# Editing a minibinder against a Paracoccaceae LOV protein

Target, a LOV protein from Paracoccaceae: MDQKQFEKIRAVFDRSGVALTLVDMSLPEQPVVLANPPFLRMTGYTEGQILGFNCRFLQRGDENAQARADIRDALKLGRELQVVLRNYRANDEPFDNLLFLHPVGGRPDAPDYFLGSQFELGRSGNSEEAAAAGHAGALTGELARIGTVAARLEMDSRRHLAQAAAALVRAWERRG

Starting minibinder, 64 residues: MRRARRLYRELVRLAYRRGRPVREVMARYGGAKALVQRALDSDDDDESDPEAERLLRAMIRALD

Computed backbone of the complex, before any changes:
């Protein structure tokens, strides 16, 4: 990916109200290479504490074994994923994160990057499904502005993403 | 290996500040990915990897 494309992604990150991260799949340990202010505010970490690390540290030593396996498979296969994870802020406060992963650039089976978006569950009261759907809609807009390579964005991705988010919110609410 | 890991993280942060993709910086140095990975995989906290450290410093300097 050239300098102009990276700056385009960075510009989206800087202006977006969606909590975003970008992971470089070609680098050792697949580090976070971009994180924007909404993500830093949500997690309580500084930019210097996030850049260069793999995001799994947000989980501490928690047993997210199935979610971890699903993420690993999505990264290997270059596929989108939506999953709920228990994460921890810098002050060790737990929160539930509805994580969205999307391949960006490269080939379909070997994307250059993965874009992650995070929606914190438990903040919207009785309107959690609608808030998550709104997040999915905003995320879809940001993905379109980035212009994912090889047309990985499917024609009804907006509706599919919102429906997946709602289903995960309902499942999360039943557990807790 | 602590020095190599700190340098690697500094490279990532600096590239972010400069708007430069780290992968493109590393691509200018043949074998850089493998060498950095070797240094990061070391189990010995006291073990240094002067070749990786020199390379990481060169990449950081190139971003200036």

The site on the target includes an N-terminal helix (Gln3, Phe6, Arg10), an acidic pair (Asp24, Asp112), a loop running from Ser26 to Glu29, and a largely nonpolar patch (Val33, Leu34, Leu51) bordered by Glu47. The binder's first helix covers the patch, and the loop after it meets the N-terminal helix. Its second helix reaches the acidic pair, and all three of its helices touch the target loop.

All structures and binding effects here are predicted rather than measured, and could be wrong. Each round makes one binder edit to the reference, the best design so far, and the edit is carried forward only where stated.

## Round 1: Arg23 to Gly

Changing Arg23 to Gly leaves the modelled interaction about as strong. The arginine, in helix 2, forms salt bridges with target Asp24 and Asp112 and a hydrogen bond to Ser26, while glycine only grazes target Leu27. The contacts do not explain why losing so much costs so little.

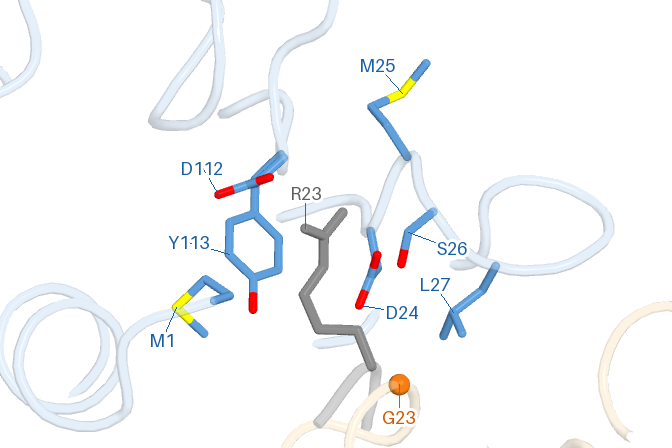
Binder Arg23 to Gly near target Asp24, Ser26, Leu27 and Asp112, with the old side chain gray, the new residue orange and the target blue. The close-ups each come from a single predicted structure, whose polar contacts are dashed; only those that persist from model to model count as bonds in the text.

## Round 2: Glu24 to Asp

Glu24 to Asp has no clear effect on predicted stability. Either acid at this helix 2 position only brushes the target's first three residues. Binder Gly19 loses its backbone hydrogen bond to target Gln3 without evident cost.

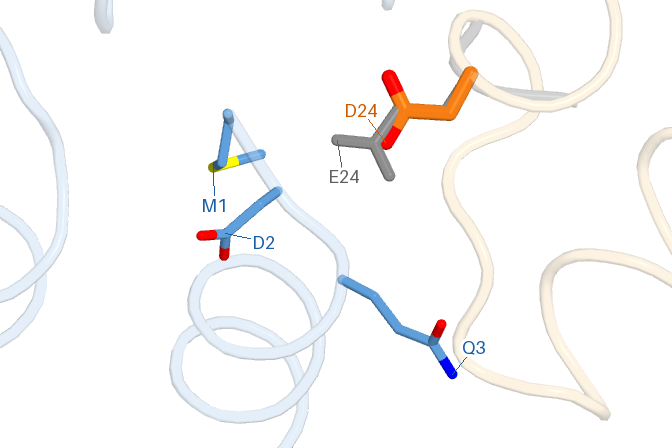
Binder Glu24 to Asp beside target Met1, Asp2 and Gln3.

## Round 3: Arg9 to Gln

With Arg9 changed to Gln, the modelled interaction holds steady. Both side chains reach from helix 1 to rest against target Gly52 and Phe53, so this contact seems not to need a positive charge.

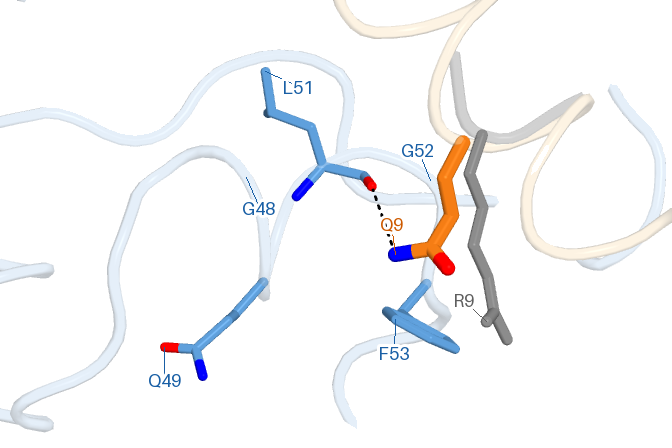
Binder Arg9 to Gln beside target Gly52 and Phe53.

## Round 4: Arg13 to Met

Arg13 to Met is predicted to stabilize the complex and enters the reference. The arginine, in helix 1, lies against target Gly48 and Leu51 and hydrogen-bonds to the Gly48 backbone. Methionine gives up that bond, keeps the packing and also touches target Glu47. A flexible nonpolar chain probably suits the surface around Leu51 better than a charged one.

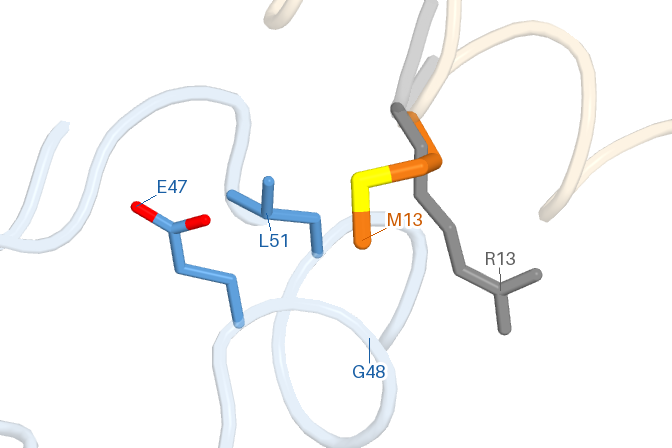
Binder Arg13 to Met with target Glu47, Gly48 and Leu51.

## Round 5: Tyr8 to Asp

When Tyr8 becomes Asp, the modelled interaction gets much weaker. The tyrosine, in helix 1, sits against target Pro28 and Pro31 and hydrogen-bonds to the Pro28 backbone. The variant cannot be placed reliably on the target, plausibly because a short acid is a poor substitute for a ring covering prolines.

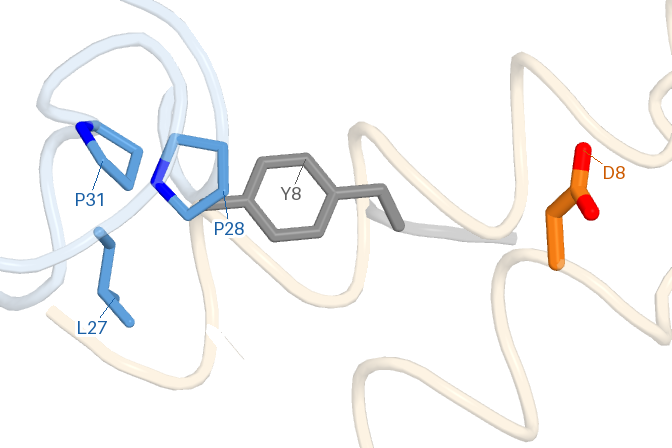
Binder Tyr8 to Asp, laid onto the reference pose, near target Leu27, Pro28 and Pro31.

## Round 6: Lys33 to Trp

Lys33 to Trp is predicted to destabilize the complex. This helix 3 position keeps its hydrogen bond to the target Ser26 backbone and its contact with Pro28, but shifts its other packing from Ser26 to Leu27. Binder Arg9 gains a hydrogen bond to target Gly48, while binder Arg23 loses packing against target Asp24. The bulky indole may disturb the wider fit.

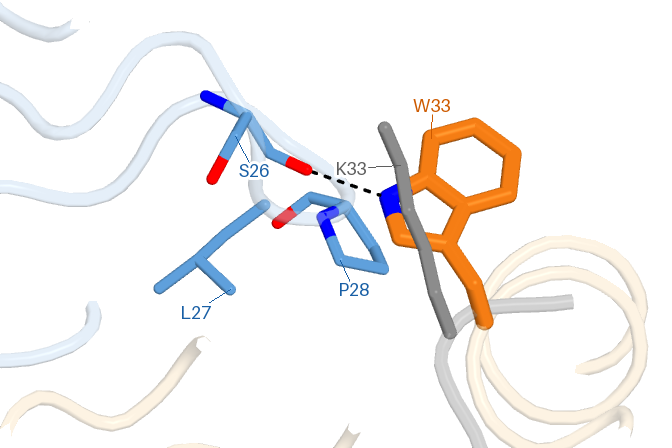
Binder Lys33 to Trp beside target Ser26, Leu27 and Pro28.

## Round 7: Ala34 to Ser

Ala34 to Ser makes the modelled interaction stronger, and the variant becomes the reference. Neither residue at this helix 3 position touches the target consistently, so the contacts offer no explanation.

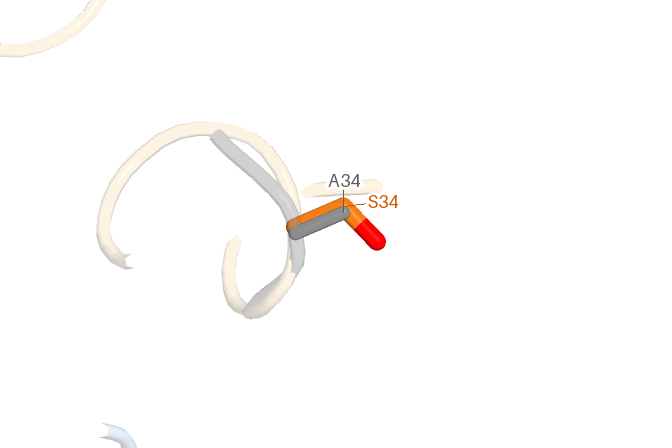
Binder Ala34 to Ser, with no target residue close enough to draw.

## Round 8: Gln37 to Met

After Gln37 is changed to Met, the modelled interaction gets weaker. Both side chains extend from helix 3 to target Pro28, but binder Lys33 no longer packs against target Ser26. The cost may therefore be indirect.

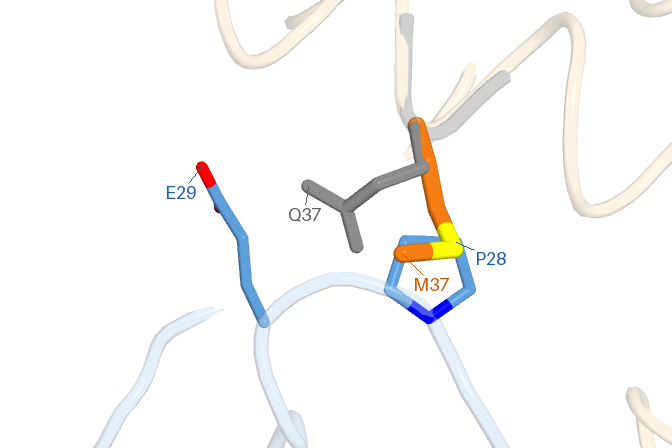
Binder Gln37 to Met near target Pro28 and Glu29.

## Round 9: Arg23 to Tyr

Arg23 to Tyr is predicted to destabilize the complex greatly. The salt bridges to target Asp24 and Asp112 give way to packing against Met1 and Tyr113 and hydrogen bonds to the Met1 and Asp2 backbone. Binder Gly19 loses its bond to target Gln3, and binder Met26 comes off target Leu27. Since glycine is tolerated here, accommodating the ring is a likelier problem than losing the bridges.

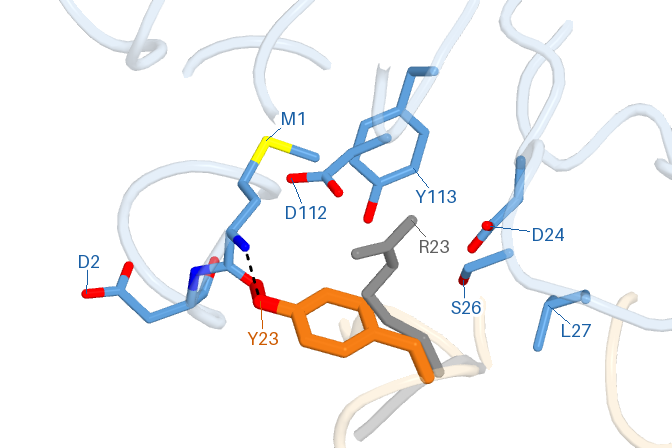
Binder Arg23 to Tyr among target Met1, Asp2, Asp24, Asp112 and Tyr113.

## Round 10: Leu40 to Met

Changing Leu40 to Met weakens the modelled interaction. Methionine still meets target Glu29 from helix 3, but binder Met26 and Lys33 lose their packing against target Leu27 and Ser26, respectively. Branched leucine may seat the binder better along this loop.

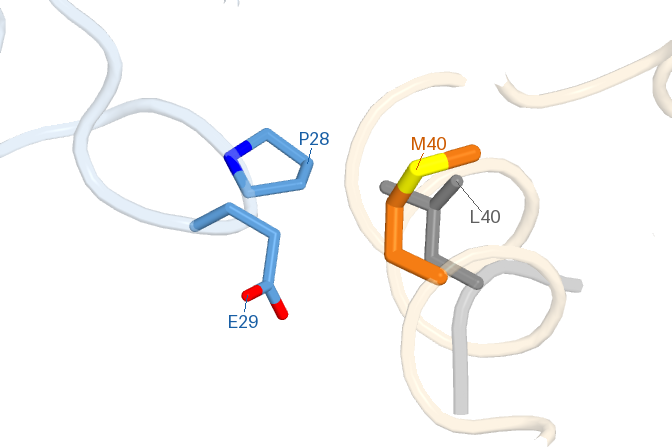
Binder Leu40 to Met beside target Pro28 and Glu29.

## Round 11: Arg23 to Glu

Arg23 to Glu is predicted to destabilize the complex. Glutamate finds hydrogen bonds to target Tyr113 and the Met1 backbone, but replaces the salt bridges with a negative charge near target Asp24. Binder Gly19 and Met26 lose the same contacts as in round 9. Repulsion could explain why an acid fares worse than glycine.

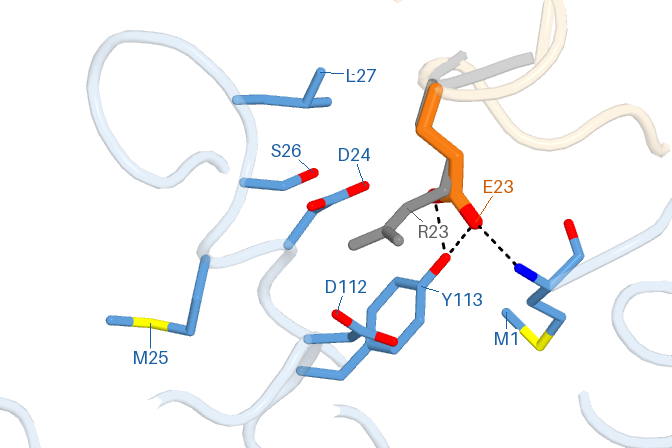
Binder Arg23 to Glu among target Met1, Asp24, Asp112 and Tyr113.

## Round 12: Pro21 to Ala

With Pro21 changed to Ala, the modelled interaction gets stronger, and the edit joins the reference. The loop proline rests against target Gln3 and Phe6. Alanine keeps the Phe6 contact and hydrogen-bonds to Gln3 through its own backbone. Binder Arg20 also gains a hydrogen bond to that glutamine, and binder Glu24 packs against it. Removing proline frees a backbone NH and relaxes the chain, which may let the loop settle around Gln3.

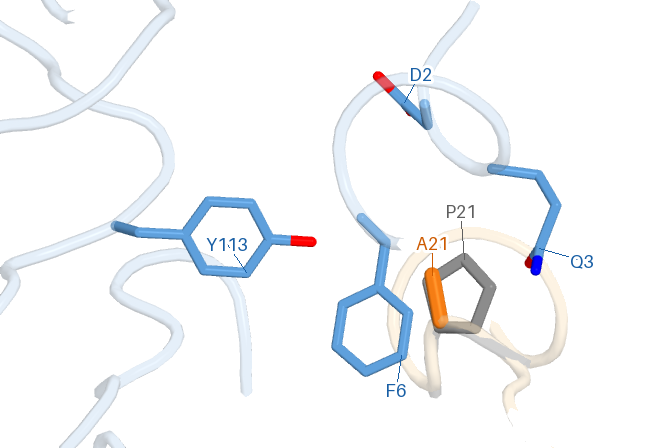
Binder Pro21 to Ala beside target Gln3 and Phe6.

## Round 13: Glu24 to Phe

Glu24 to Phe leaves predicted stability about the same. In the current reference, the glutamate touches target Gln3 and hydrogen-bonds to its backbone. Phenylalanine lacks that bond but lies against target Asp2 and Gln3, while binder Arg20 loses its own bond to Gln3. Added packing may offset the lost polar contacts.

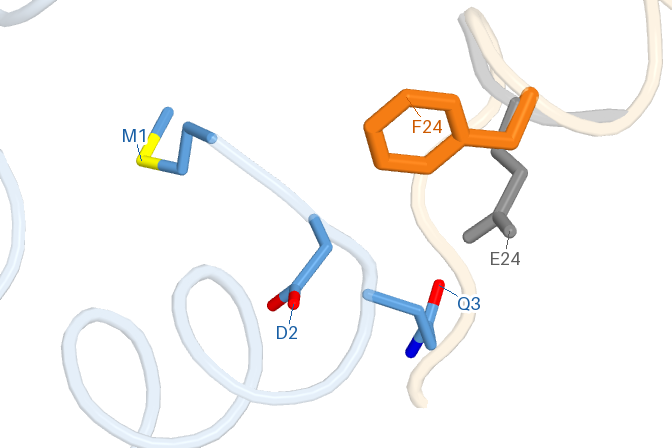
Binder Glu24 to Phe with target Met1, Asp2 and Gln3.

## Round 14: Met26 to Phe

When Met26 becomes Phe, the modelled interaction is essentially unchanged. The ring extends this helix 2 contact from target Leu27 to Pro28 as well, while binder Arg23 loses its hydrogen bond to the target Asp112 backbone. The two effects may cancel.

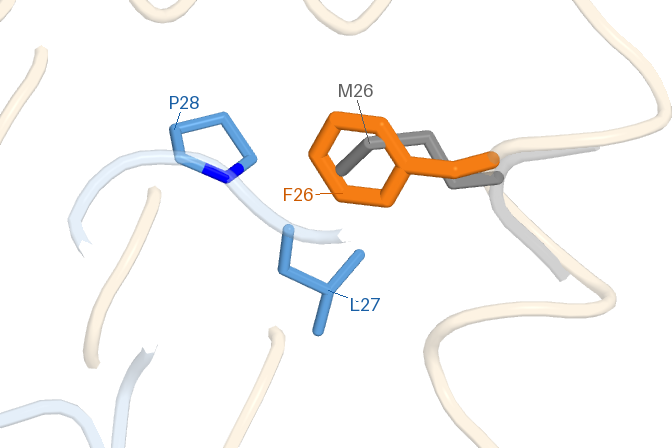
Binder Met26 to Phe beside target Leu27 and Pro28.

## Round 15: Gly19 to Gln

Gly19 to Gln is predicted to destabilize the complex severely. The glycine backbone hydrogen-bonds to target Gln3, whereas the variant has no dependable bound arrangement. Losing that bond is tolerated in round 2, so the loop more likely needs a backbone shape that glycine adopts easily.

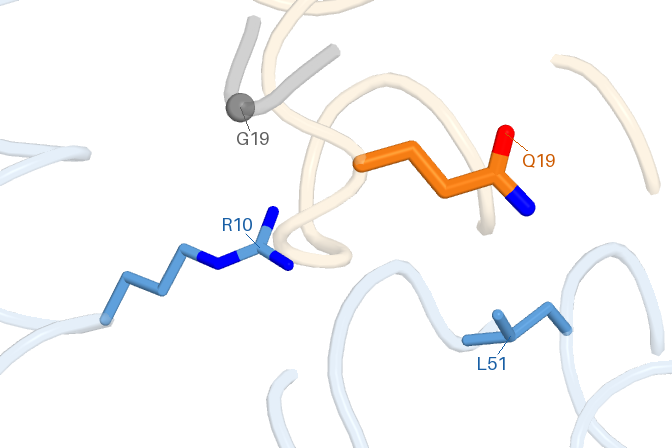
Binder Gly19 to Gln, laid onto the reference pose, near target Arg10 and Leu51.

## Round 16: Glu24 to Lys

Changing Glu24 to Lys makes the modelled interaction far weaker. Glutamate contacts target Gln3, but the lysine variant's position on the target is uncertain. Aspartate and phenylalanine are tolerated, which points to the positive charge, though the contacts do not show why it would hurt.

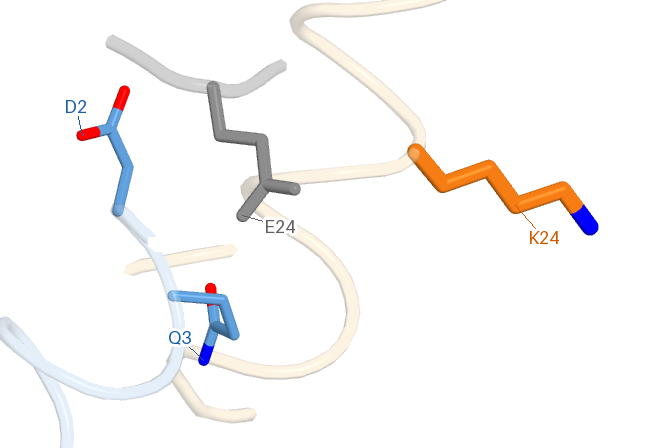
Binder Glu24 to Lys, laid onto the reference pose, near target Asp2 and Gln3.

## Round 17: Lys33 to Phe

Lys33 to Phe is predicted to be roughly neutral. Phenylalanine lies against target Ser26 and Leu27, giving up lysine's Pro28 contact and its bond to the Ser26 backbone. That bond appears dispensable, and tryptophan's penalty may reflect its greater size rather than aromatic character.

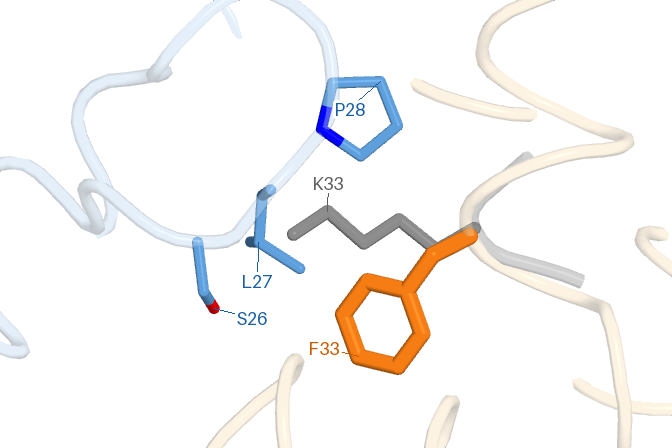
Binder Lys33 to Phe with target Ser26, Leu27 and Pro28.

## Round 18: Glu24 to Asp

Glu24 to Asp, now made on the updated reference, again leaves the modelled interaction about level. The shorter acid loses the bond to target Gln3 and only skims Asp2 and Gln3. Binder Met26 and Lys33 also lose contacts with the target loop, with no clear penalty.

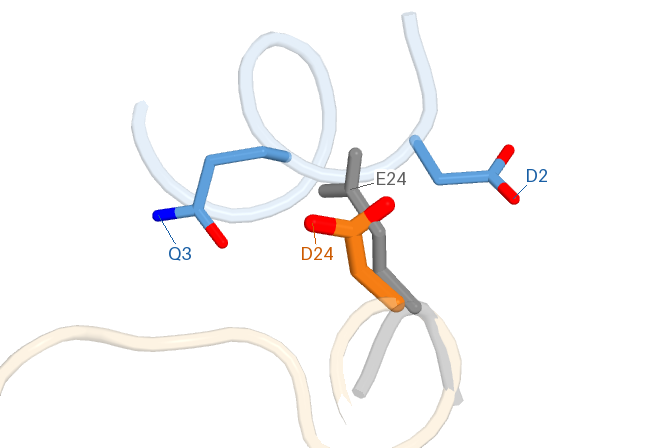
Binder Glu24 to Asp beside target Asp2 and Gln3.

## Round 19: Met26 to Arg

With Met26 changed to Arg, the modelled interaction gets much weaker. Methionine rests on target Leu27, while arginine hardly reaches it or Ser26, and binder Leu40 shifts from target Glu29 to Pro28. As phenylalanine is tolerated, this position seems to need a nonpolar side chain.

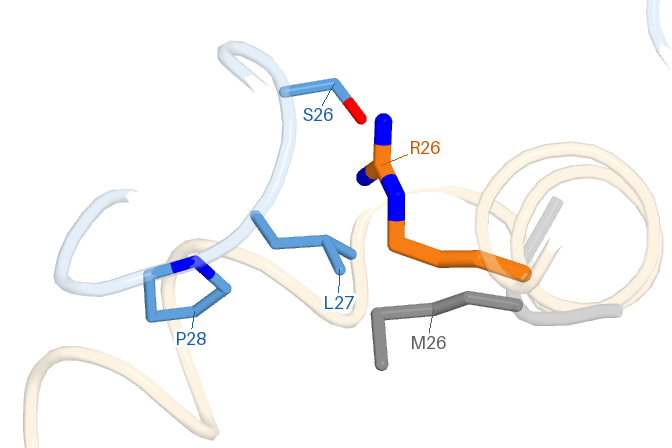
Binder Met26 to Arg near target Ser26, Leu27 and Pro28.

## The resulting design

Best design overall: MRRARRLYRELVMLAYRRGRAVREVMARYGGAKSLVQRALDSDDDDESDPEAERLLRAMIRALD

It carries Arg13 to Met, Ala34 to Ser and Pro21 to Ala. Its modelled interaction is much stronger than the starting design's, and its interface is predicted with confidence.

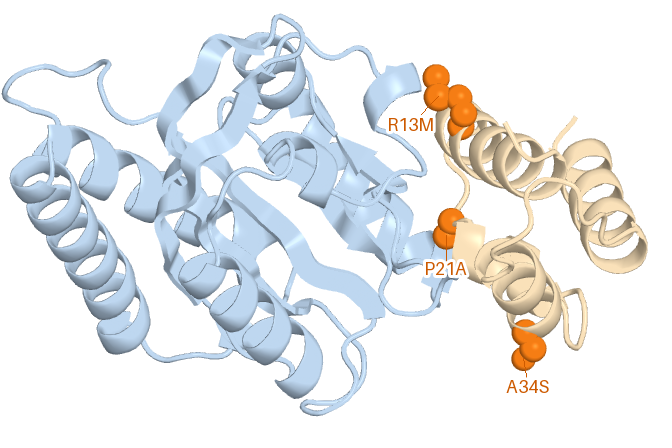
The final complex, with the target pale blue, the binder pale orange and the side chains that differ from the start as orange spheres.

## What this target wants from a binder

On helix 1, the predictions favor aromatic and nonpolar side chains: binder Tyr8 against target Pro28 and Pro31, and binder Met13 against target Leu51. Binder Val12 and Tyr16 also cover the Leu51 patch, though neither is tested. In the binder loop, they favor glycine at 19 and alanine over proline at 21, both offering backbone hydrogen bonds to target Gln3.

On helix 2, they favor methionine or phenylalanine at 26, facing target Leu27. Binder Arg23 pairs with target Asp24 and Asp112, although glycine does about as well. On helix 3, position 33 accepts lysine or phenylalanine, Gln37 and Leu40 are preferred to methionine, and Ser34 helps for reasons the contacts do not reveal.

The predictions argue most strongly against aspartate at binder position 8, glutamine at 19, tyrosine at 23, lysine at 24 and arginine at 26. Glutamate at 23 and tryptophan at 33 are also disfavored.